Nanobody design against a Hyphomonadaceae Ryr domain

The target is a ryanodine receptor Ryr domain-containing protein from Hyphomonadaceae, and the sequence used may be just one domain of it.

Target sequence: MDDAKLTAIARTVHEAMRGWVKAHDGTATPAWANAPKWMKDSSRESVLFAINNPDAPHSAQHDQWMEQKKRDGWTFGKTKDADKKTHPMLIPYDELPEFEQRKDAIVKALALSLSKPL

Starting nanobody: QVQLQESGGGLVQPGGSLRLSCAASGDSFDRLMMGWYRQAPGHQRELVAVKGIRSFAAYTESVKGRFTISRDNARKMVYLQMNSLKPEDTAVYYCNAVKMTSYWSDGPGEEYWGQGTQVTVSS

The two are predicted to dock like this:
Amino acid sequence: MDDAKLTAIARTVHEAMRGWVKAHDGTATPAWANAPKWMKDSSRESVLFAINNPDAPHSAQHDQWMEQKKRDGWTFGKTKDADKKTHPMLIPYDELPEFEQRKDAIVKALALSLSKPL
Amino acid sequence: QVQLQESGGGLVQPGGSLRLSCAASGDSFDRLMMGWYRQAPGHQRELVAVKGIRSFAAYTESVKGRFTISRDNARKMVYLQMNSLKPEDTAVYYCNAVKMTSYWSDGPGEEYWGQGTQVTVSS
């Protein structure tokens, strides 16, 4: 899959999740055009991970993200703090809010569907 | 937005018990990481306990085994059961909530605080 297609899928996933979060509780997320590089990169990585691991459980993206954060010295903290390297999502997948678990499942479904020819 | 209201503080003898309550109003309770902080005179505010949506809970070392945090998602309530109280537990206790965001949203998250409730443990 070329880079332009990966980016198009990532943008679509990003905008779907932006609409989903906004509809759920009014939380605003930057539109793709205004999203910082790390946010675009995170979306692209999530899509690529889903495409490369179609049979992995829904928890796999969260588990991989946690492994990477732990290797980088991050630990659980009630608030996200880049200076102290703490993050509230550094908890087991089964402990996440149902809302966040469903987001991971939807991200995977969109990535797999959009990456395949029909 | 979220508003938090604590209750249940008071004066108790060492070895006694108190149950603090925190009523949440507003949206997003199903995404809130709830917690209790305390601040004694002359000290920085410190985290006491954290409660996730499901079973996750964590405590500062000095209260493990004595304090239990719990939540009732249907009633939007959070509780702190404080047993075997000691004079050093004397502080203003604050209910706190952080709206959890996905790991794509790397900001600190929206944070909400109650007004605090005084707990005094004296012999």
């Amino acid at each position: 899959m070329d880079d332009a297609k990966l980016t198009a899928i990532a943008r679509t996933v990003h905008e779907a999740m932006r609409g989903w979060v906004k509809a759920h509780d009014g939380t605003a997320t930057p539109a793709w055009a205004n999203a910082p590089k790390w946010m675009k990169d995170s979306s692209r990585e999530s899509v690529l991970f889903a495409i490369n691991n179609p049979d992995a459980p829904h928890s796999a993206q969260h588990d991989q993200w946690m492994e990477q954060k732990k290797r980088d010295g991050w630990t659980f903290g009630k608030t996200k703090d880049a200076d102290k390297k703490t993050h509230p999502m550094l908890i087991p997948y089964d402990e996440l809010p149902e809302f966040e678990q469903r987001k991971d499942a939807i991200v995977k479904a969109l990535a797999l569907s959009l990456s395949k020819p029909l | 937005q979220v508003q938090l209201q604590e209750s249940g503080g008071g004066l108790v003898q060492p070895g006694g018990s108190l149950r603090l309550s925190c009523a949440a109003s507003g949206d997003s309770f199903d995404r809130l990481m709830m917690g209790w902080y305390r601040q004694a005179p002359g000290h920085q505010r410190e985290l006491v306990a954290v409660k996730g949506i499901r079973s996750f809970a964590a405590y500062t070392e000095s209260v493990k085994g004595r304090f239990t945090i719990s939540r009732d998602n249907a009633r939007k309530m959070v509780y702190l059961q404080m047993n075997s109280l000691k004079p050093e537990d004397t502080a203003v206790y604050y209910c706190n909530a952080v709206k959890m965001t996905s790991y794509w949203s790397d900001g600190p998250g929206e944070e909400y605080w109650g007004q605090g409730t005084q707990v005094t443990v004296s012999s």

The site combines a target loop bearing F76, K78, P88 and M89 with helical residues such as W65, E95, E100 and D104, and extends to H24 and D25. Numbering runs sequentially along each chain and follows no antibody scheme. All structures and outcomes here come from computation, with no affinity measured. Each mutant is compared with the parent, meaning the best design so far, and every replacement is in the binder.

The first mutant combines M33L in CDR1 with Y103R in CDR3. The methionine lies against target F76 and K78, and the tyrosine against target W65. The pair is predicted to stabilize the complex, and this mutant becomes the parent. The leucine keeps the old contacts and adds target P88, while the arginine stays on W65 and forms a salt bridge with target D104. Arginine plausibly suits an aromatic ring with an acid nearby, though neither replacement is tested alone.

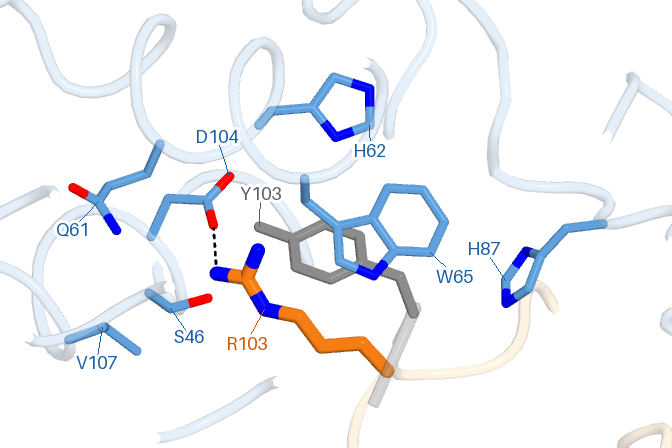
Y103R near target H62, W65, H87 and D104, with the old side chain gray, the new one orange and target residues blue. The close-ups each come from a single predicted structure, whose polar contacts are dashed; some don't hold up in repeat predictions, and the text doesn't count them.

S55D changes a CDR2 serine that hydrogen-bonds to target E95 through both side chain and backbone. Predicted stability is about the same, and the parent stays. The aspartate retains only the backbone bond, which suggests the serine hydroxyl contributes little.

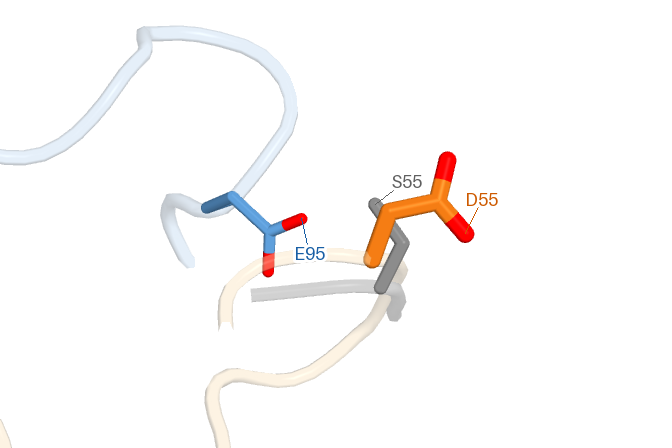
S55D beside target E95.

N96A removes the CDR3 amide that hydrogen-bonds to target K78. This is predicted to destabilize the complex severely and is dropped. The mutant cannot be placed reliably on the target, so its contacts are unknown. Alanine offers the lysine no side-chain acceptor, a likely cause, although the asparagine may also support the binder's own loop.

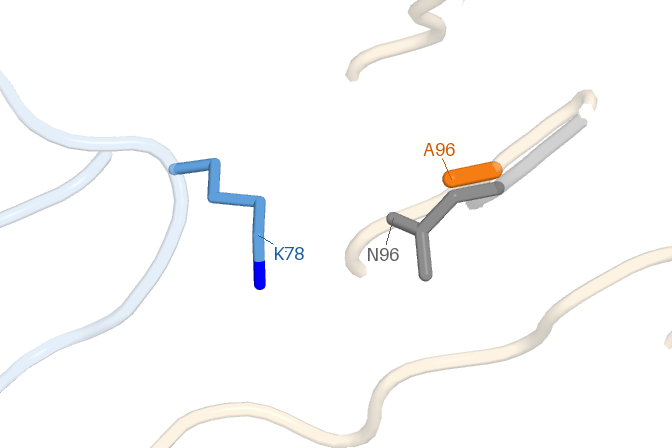
N96A beside target K78.

V50M and F56A come together in CDR2. The valine touches target F76 and K78, and the phenylalanine rests on target F76, I91 and E95. The pair is predicted to destabilize the complex and is not kept. The methionine finds no consistent partner, the alanine touches only E95, and binder L33 also loses F76. Uncovering this hydrophobic patch probably explains the result, but the blame cannot be divided between the replacements.

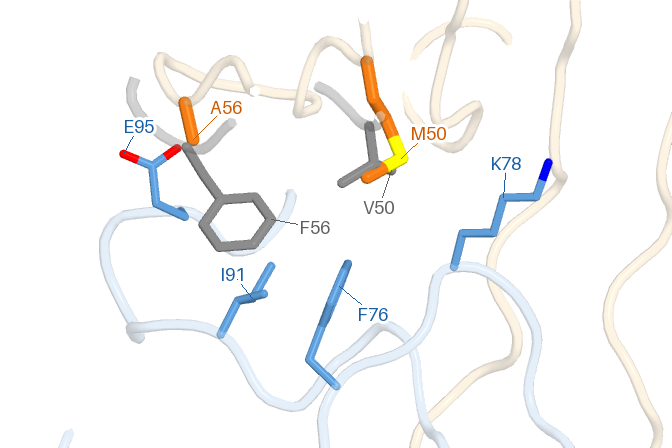
V50M and F56A with target F76, K78, I91 and E95.

The next mutant carries R31E and G35A in CDR1. The arginine forms a salt bridge with target D25 and touches target P97 and F99, while the glycine only grazes target K78. Predicted stability hardly moves, so the parent is retained. The glutamate sits near the like charge of D25 but hydrogen-bonds to target H24, and binder K99 now pairs with D25. These new interactions may offset the charge reversal. The alanine, like the glycine, scarcely reaches K78.

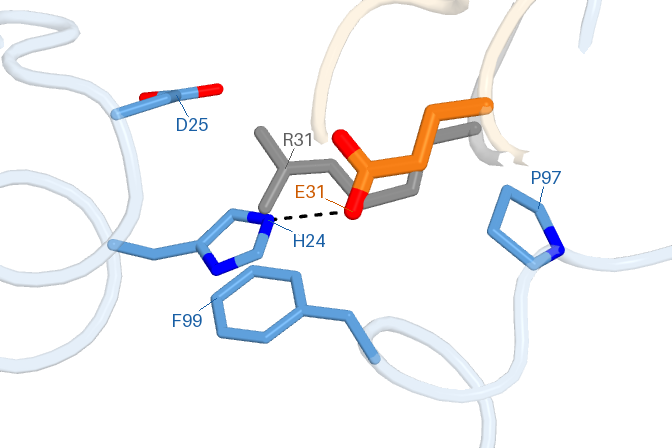
R31E among target H24, D25, P97 and F99.

L33Y and G35L enlarge the leucine that lies on target F76, K78 and P88 and the glycine at the edge of K78. Together they are predicted to destabilize the complex, and both are discarded. The tyrosine touches F76 and target I91 but not K78 or P88. The new leucine meets K78, while binder V50 loses both F76 and K78. Crowding seems likely, and it could come from either replacement.

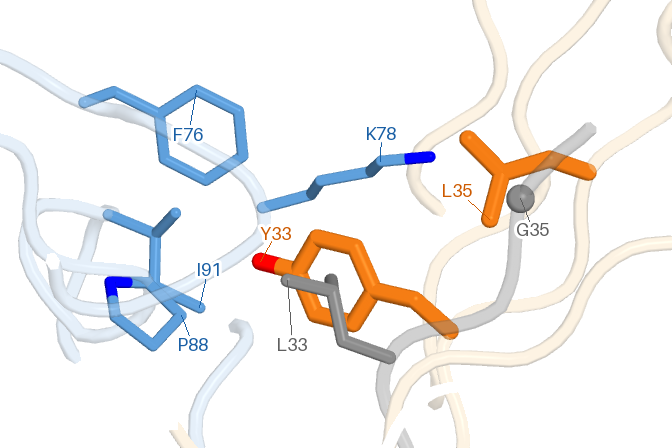
L33Y and G35L with target F76, K78, P88 and I91.

L33V shortens that same leucine on target F76, K78 and P88. A large destabilization is predicted, and the parent keeps leucine. No dependable binding arrangement emerges. Valine is shorter than leucine or methionine and branches next to the backbone, so it may fail to fill the space against the target loop.

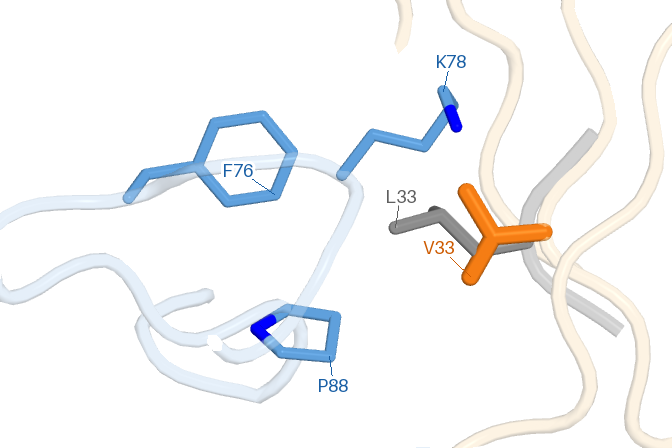
L33V near target F76, K78 and P88.

W104F alters a CDR3 tryptophan that touches target H14, M17 and V107 and makes a backbone hydrogen bond with target T29. The complex is predicted to be about as stable as before, and the parent is unchanged. The phenylalanine keeps only M17, so the tryptophan's wider contacts appear to be worth little.

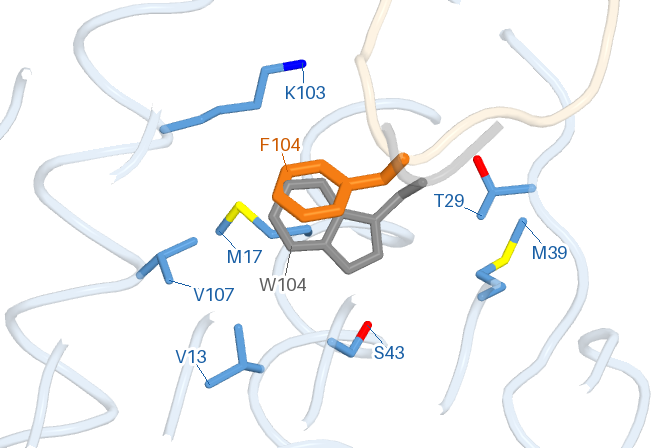
W104F near target M17, T29 and V107.

W104N puts a small polar residue in place of the same tryptophan, with its contacts to target H14, M17, T29 and V107. This replacement is predicted to stabilize the complex and is carried forward. The asparagine merely brushes target W38, M39 and W65, so its own contacts do not explain the gain. However, binder S102 now touches target V21, and binder R103 gains a salt bridge with target E100. Removing the ring may let CDR3 settle more favorably.

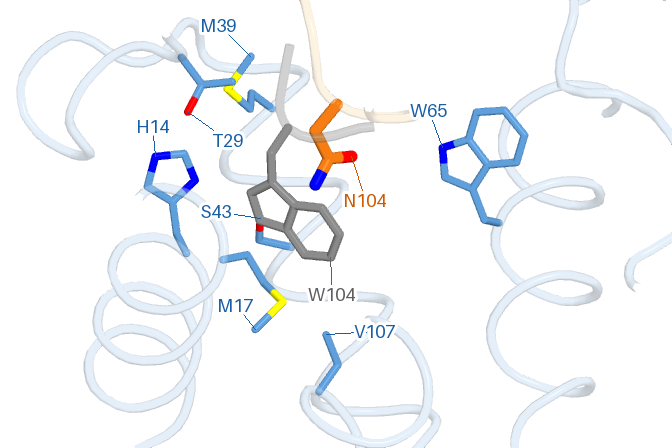
W104N with target H14, M17, M39, W65 and V107.

I53K changes a CDR2 isoleucine whose contact in this parent is a backbone hydrogen bond with target E95. Stabilization is predicted, and the mutant becomes the parent. The lysine keeps that bond, lies along E95 and hydrogen-bonds to the backbone of target L96. Binder N104 also gains contacts with target W38 and W65. A long, positive side chain probably suits this acidic stretch, even though no salt bridge appears.

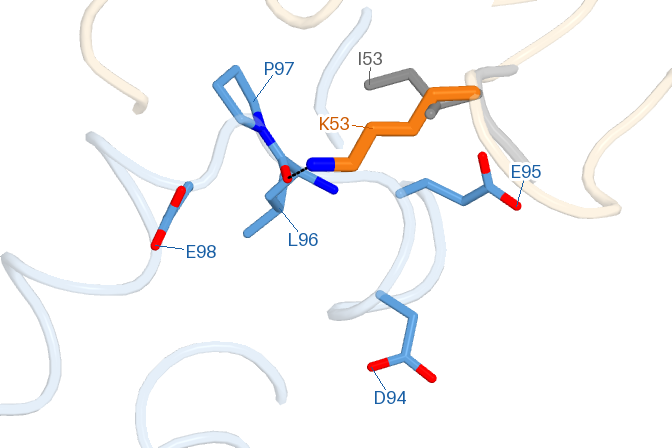
I53K beside target D94, E95, L96 and E98.

V98L and G109F both lie in CDR3. The valine touches target K78, and the glycine has no stable contact. The combination is predicted to stabilize the complex, and both replacements enter the parent. The leucine rests on target P88, and the phenylalanine spreads over target K80, H87, P88 and M89. Fuller hydrophobic cover of this loop is the likely benefit, although the share due to each replacement is unknown.

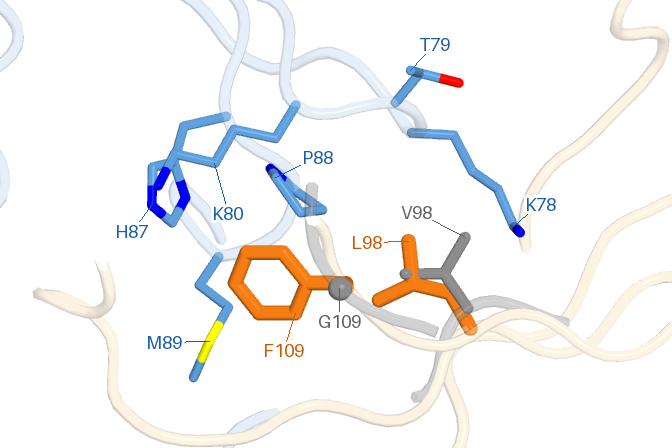
V98L and G109F with target K78, K80, H87, P88 and M89.

E111Y replaces a CDR3 glutamate at the fringe of target K78 and T79. It is predicted to destabilize the complex and is set aside. The tyrosine touches T79 and hydrogen-bonds to the backbone of target K78 and K80, but binder L33 loses target P88, and binder D106 loses target P30 and M39. Those losses, or the removal of a negative charge near the lysines, may outweigh the new bonds.

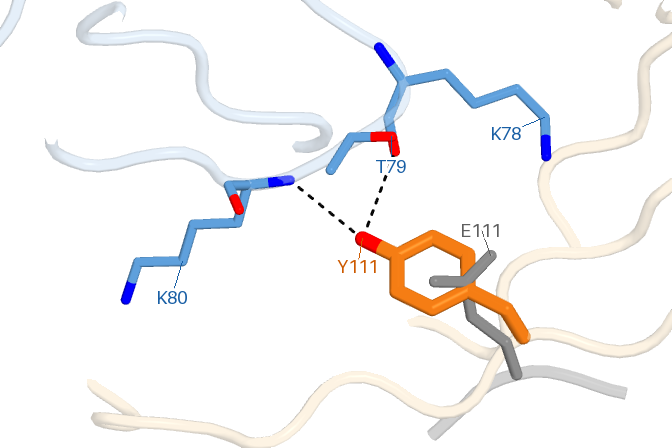
E111Y beside target K78, T79 and K80.

G35I returns to the CDR1 glycine that just reaches target K78. The prediction is a strongly destabilized complex, so glycine stays. The isoleucine presses on K78, which now hydrogen-bonds to binder Y37 and pairs with binder E111. Meanwhile binder L47 loses K78 and binder L33 loses target P88. The added bulk seems to push the lysine out of its preferred seat.

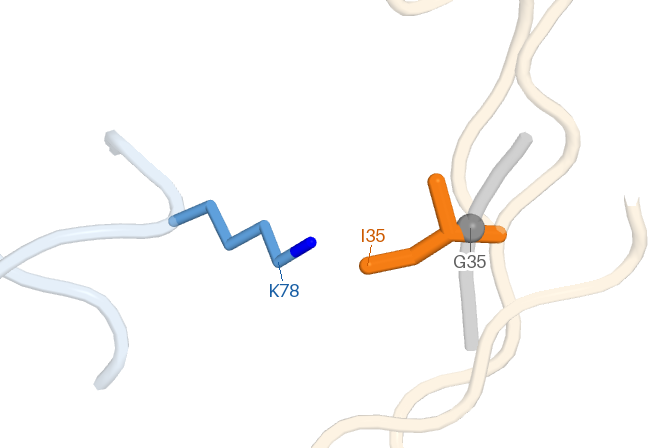
G35I beside target K78.

G35Q tries a flexible, polar side chain in place of that glycine near target K78. It is predicted to destabilize the complex, less severely than isoleucine, and is not adopted. The glutamine hardly touches K78, yet binder N96 loses its hydrogen bond to that lysine, binder V50 loses its contact with it, and binder L33 leaves target P88. Limited room would account for all the variants here, since only the mutant with alanine matches its parent.

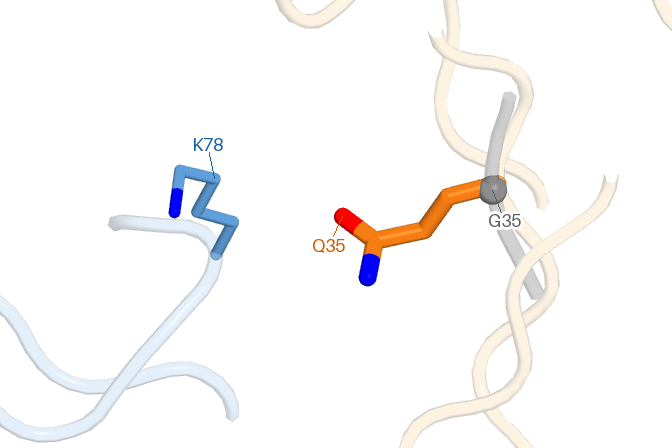
G35Q beside target K78.

T101N changes a CDR3 threonine that hydrogen-bonds to target D25 and T27. No appreciable change in stability is predicted, and the parent stands. The asparagine bonds to T27 and touches target G26, while binder K99 takes over from binder R31 in the salt bridge with D25. This polar region appears able to exchange partners at little cost.

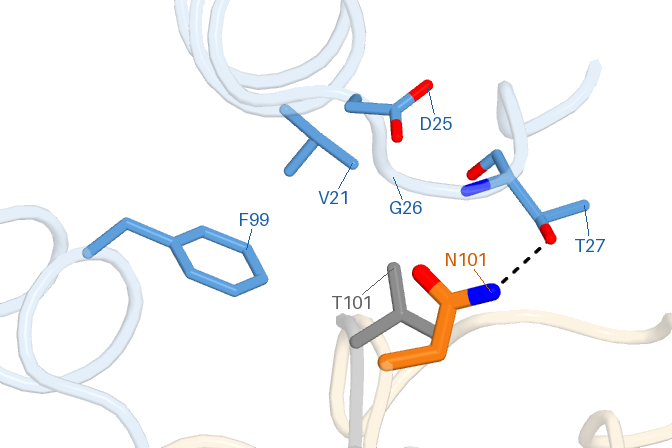
T101N near target D25, G26 and T27.

The best design overall is the parent formed by V98L and G109F, which also carries M33L, Y103R, W104N and I53K. Its interface is modelled with confidence, and its complex is predicted to be far more stable than the starting one.

Final nanobody: QVQLQESGGGLVQPGGSLRLSCAASGDSFDRLLMGWYRQAPGHQRELVAVKGKRSFAAYTESVKGRFTISRDNARKMVYLQMNSLKPEDTAVYYCNALKMTSRNSDGPFEEYWGQGTQVTVSS

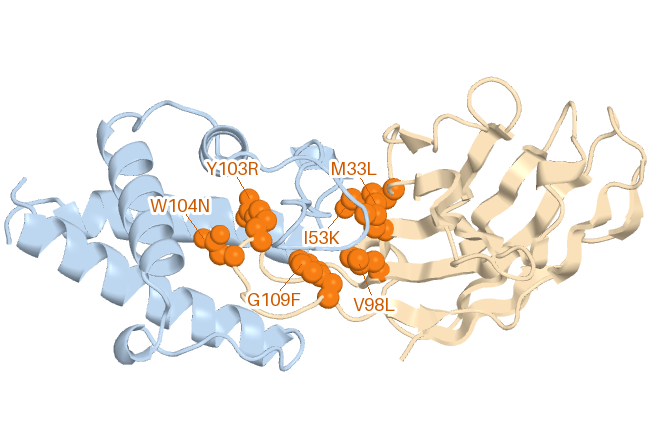
The whole final complex, with the target pale blue, the binder pale orange and side chains that differ from the start as orange spheres.

The predictions favor a binder that cradles target K78 without crowding it. That means asparagine at binder position 96 as a hydrogen-bond partner, glycine or perhaps alanine at 35, and a hydrophobic side chain with the reach of leucine at 33. Binder V50 and F56 cover the patch around target F76 and I91, while binder L98, M100 and F109 cover target P88 and M89. The acidic parts of the target favor long, positive side chains, with lysine at binder 53 along target E95 and arginine at binder 103 between target W65, E100 and D104. At binder 104, the small polar asparagine is preferred to either aromatic residue tried.

Binder positions 31, 55 and 101 look tolerant of the polar alternatives tested. The predictions argue against alanine at 96, valine at 33, large side chains at 35, tyrosine in place of E111, and the pairing of V50M with F56A. They also suggest that a new contact is a poor trade when it disturbs the packing around target K78 and P88.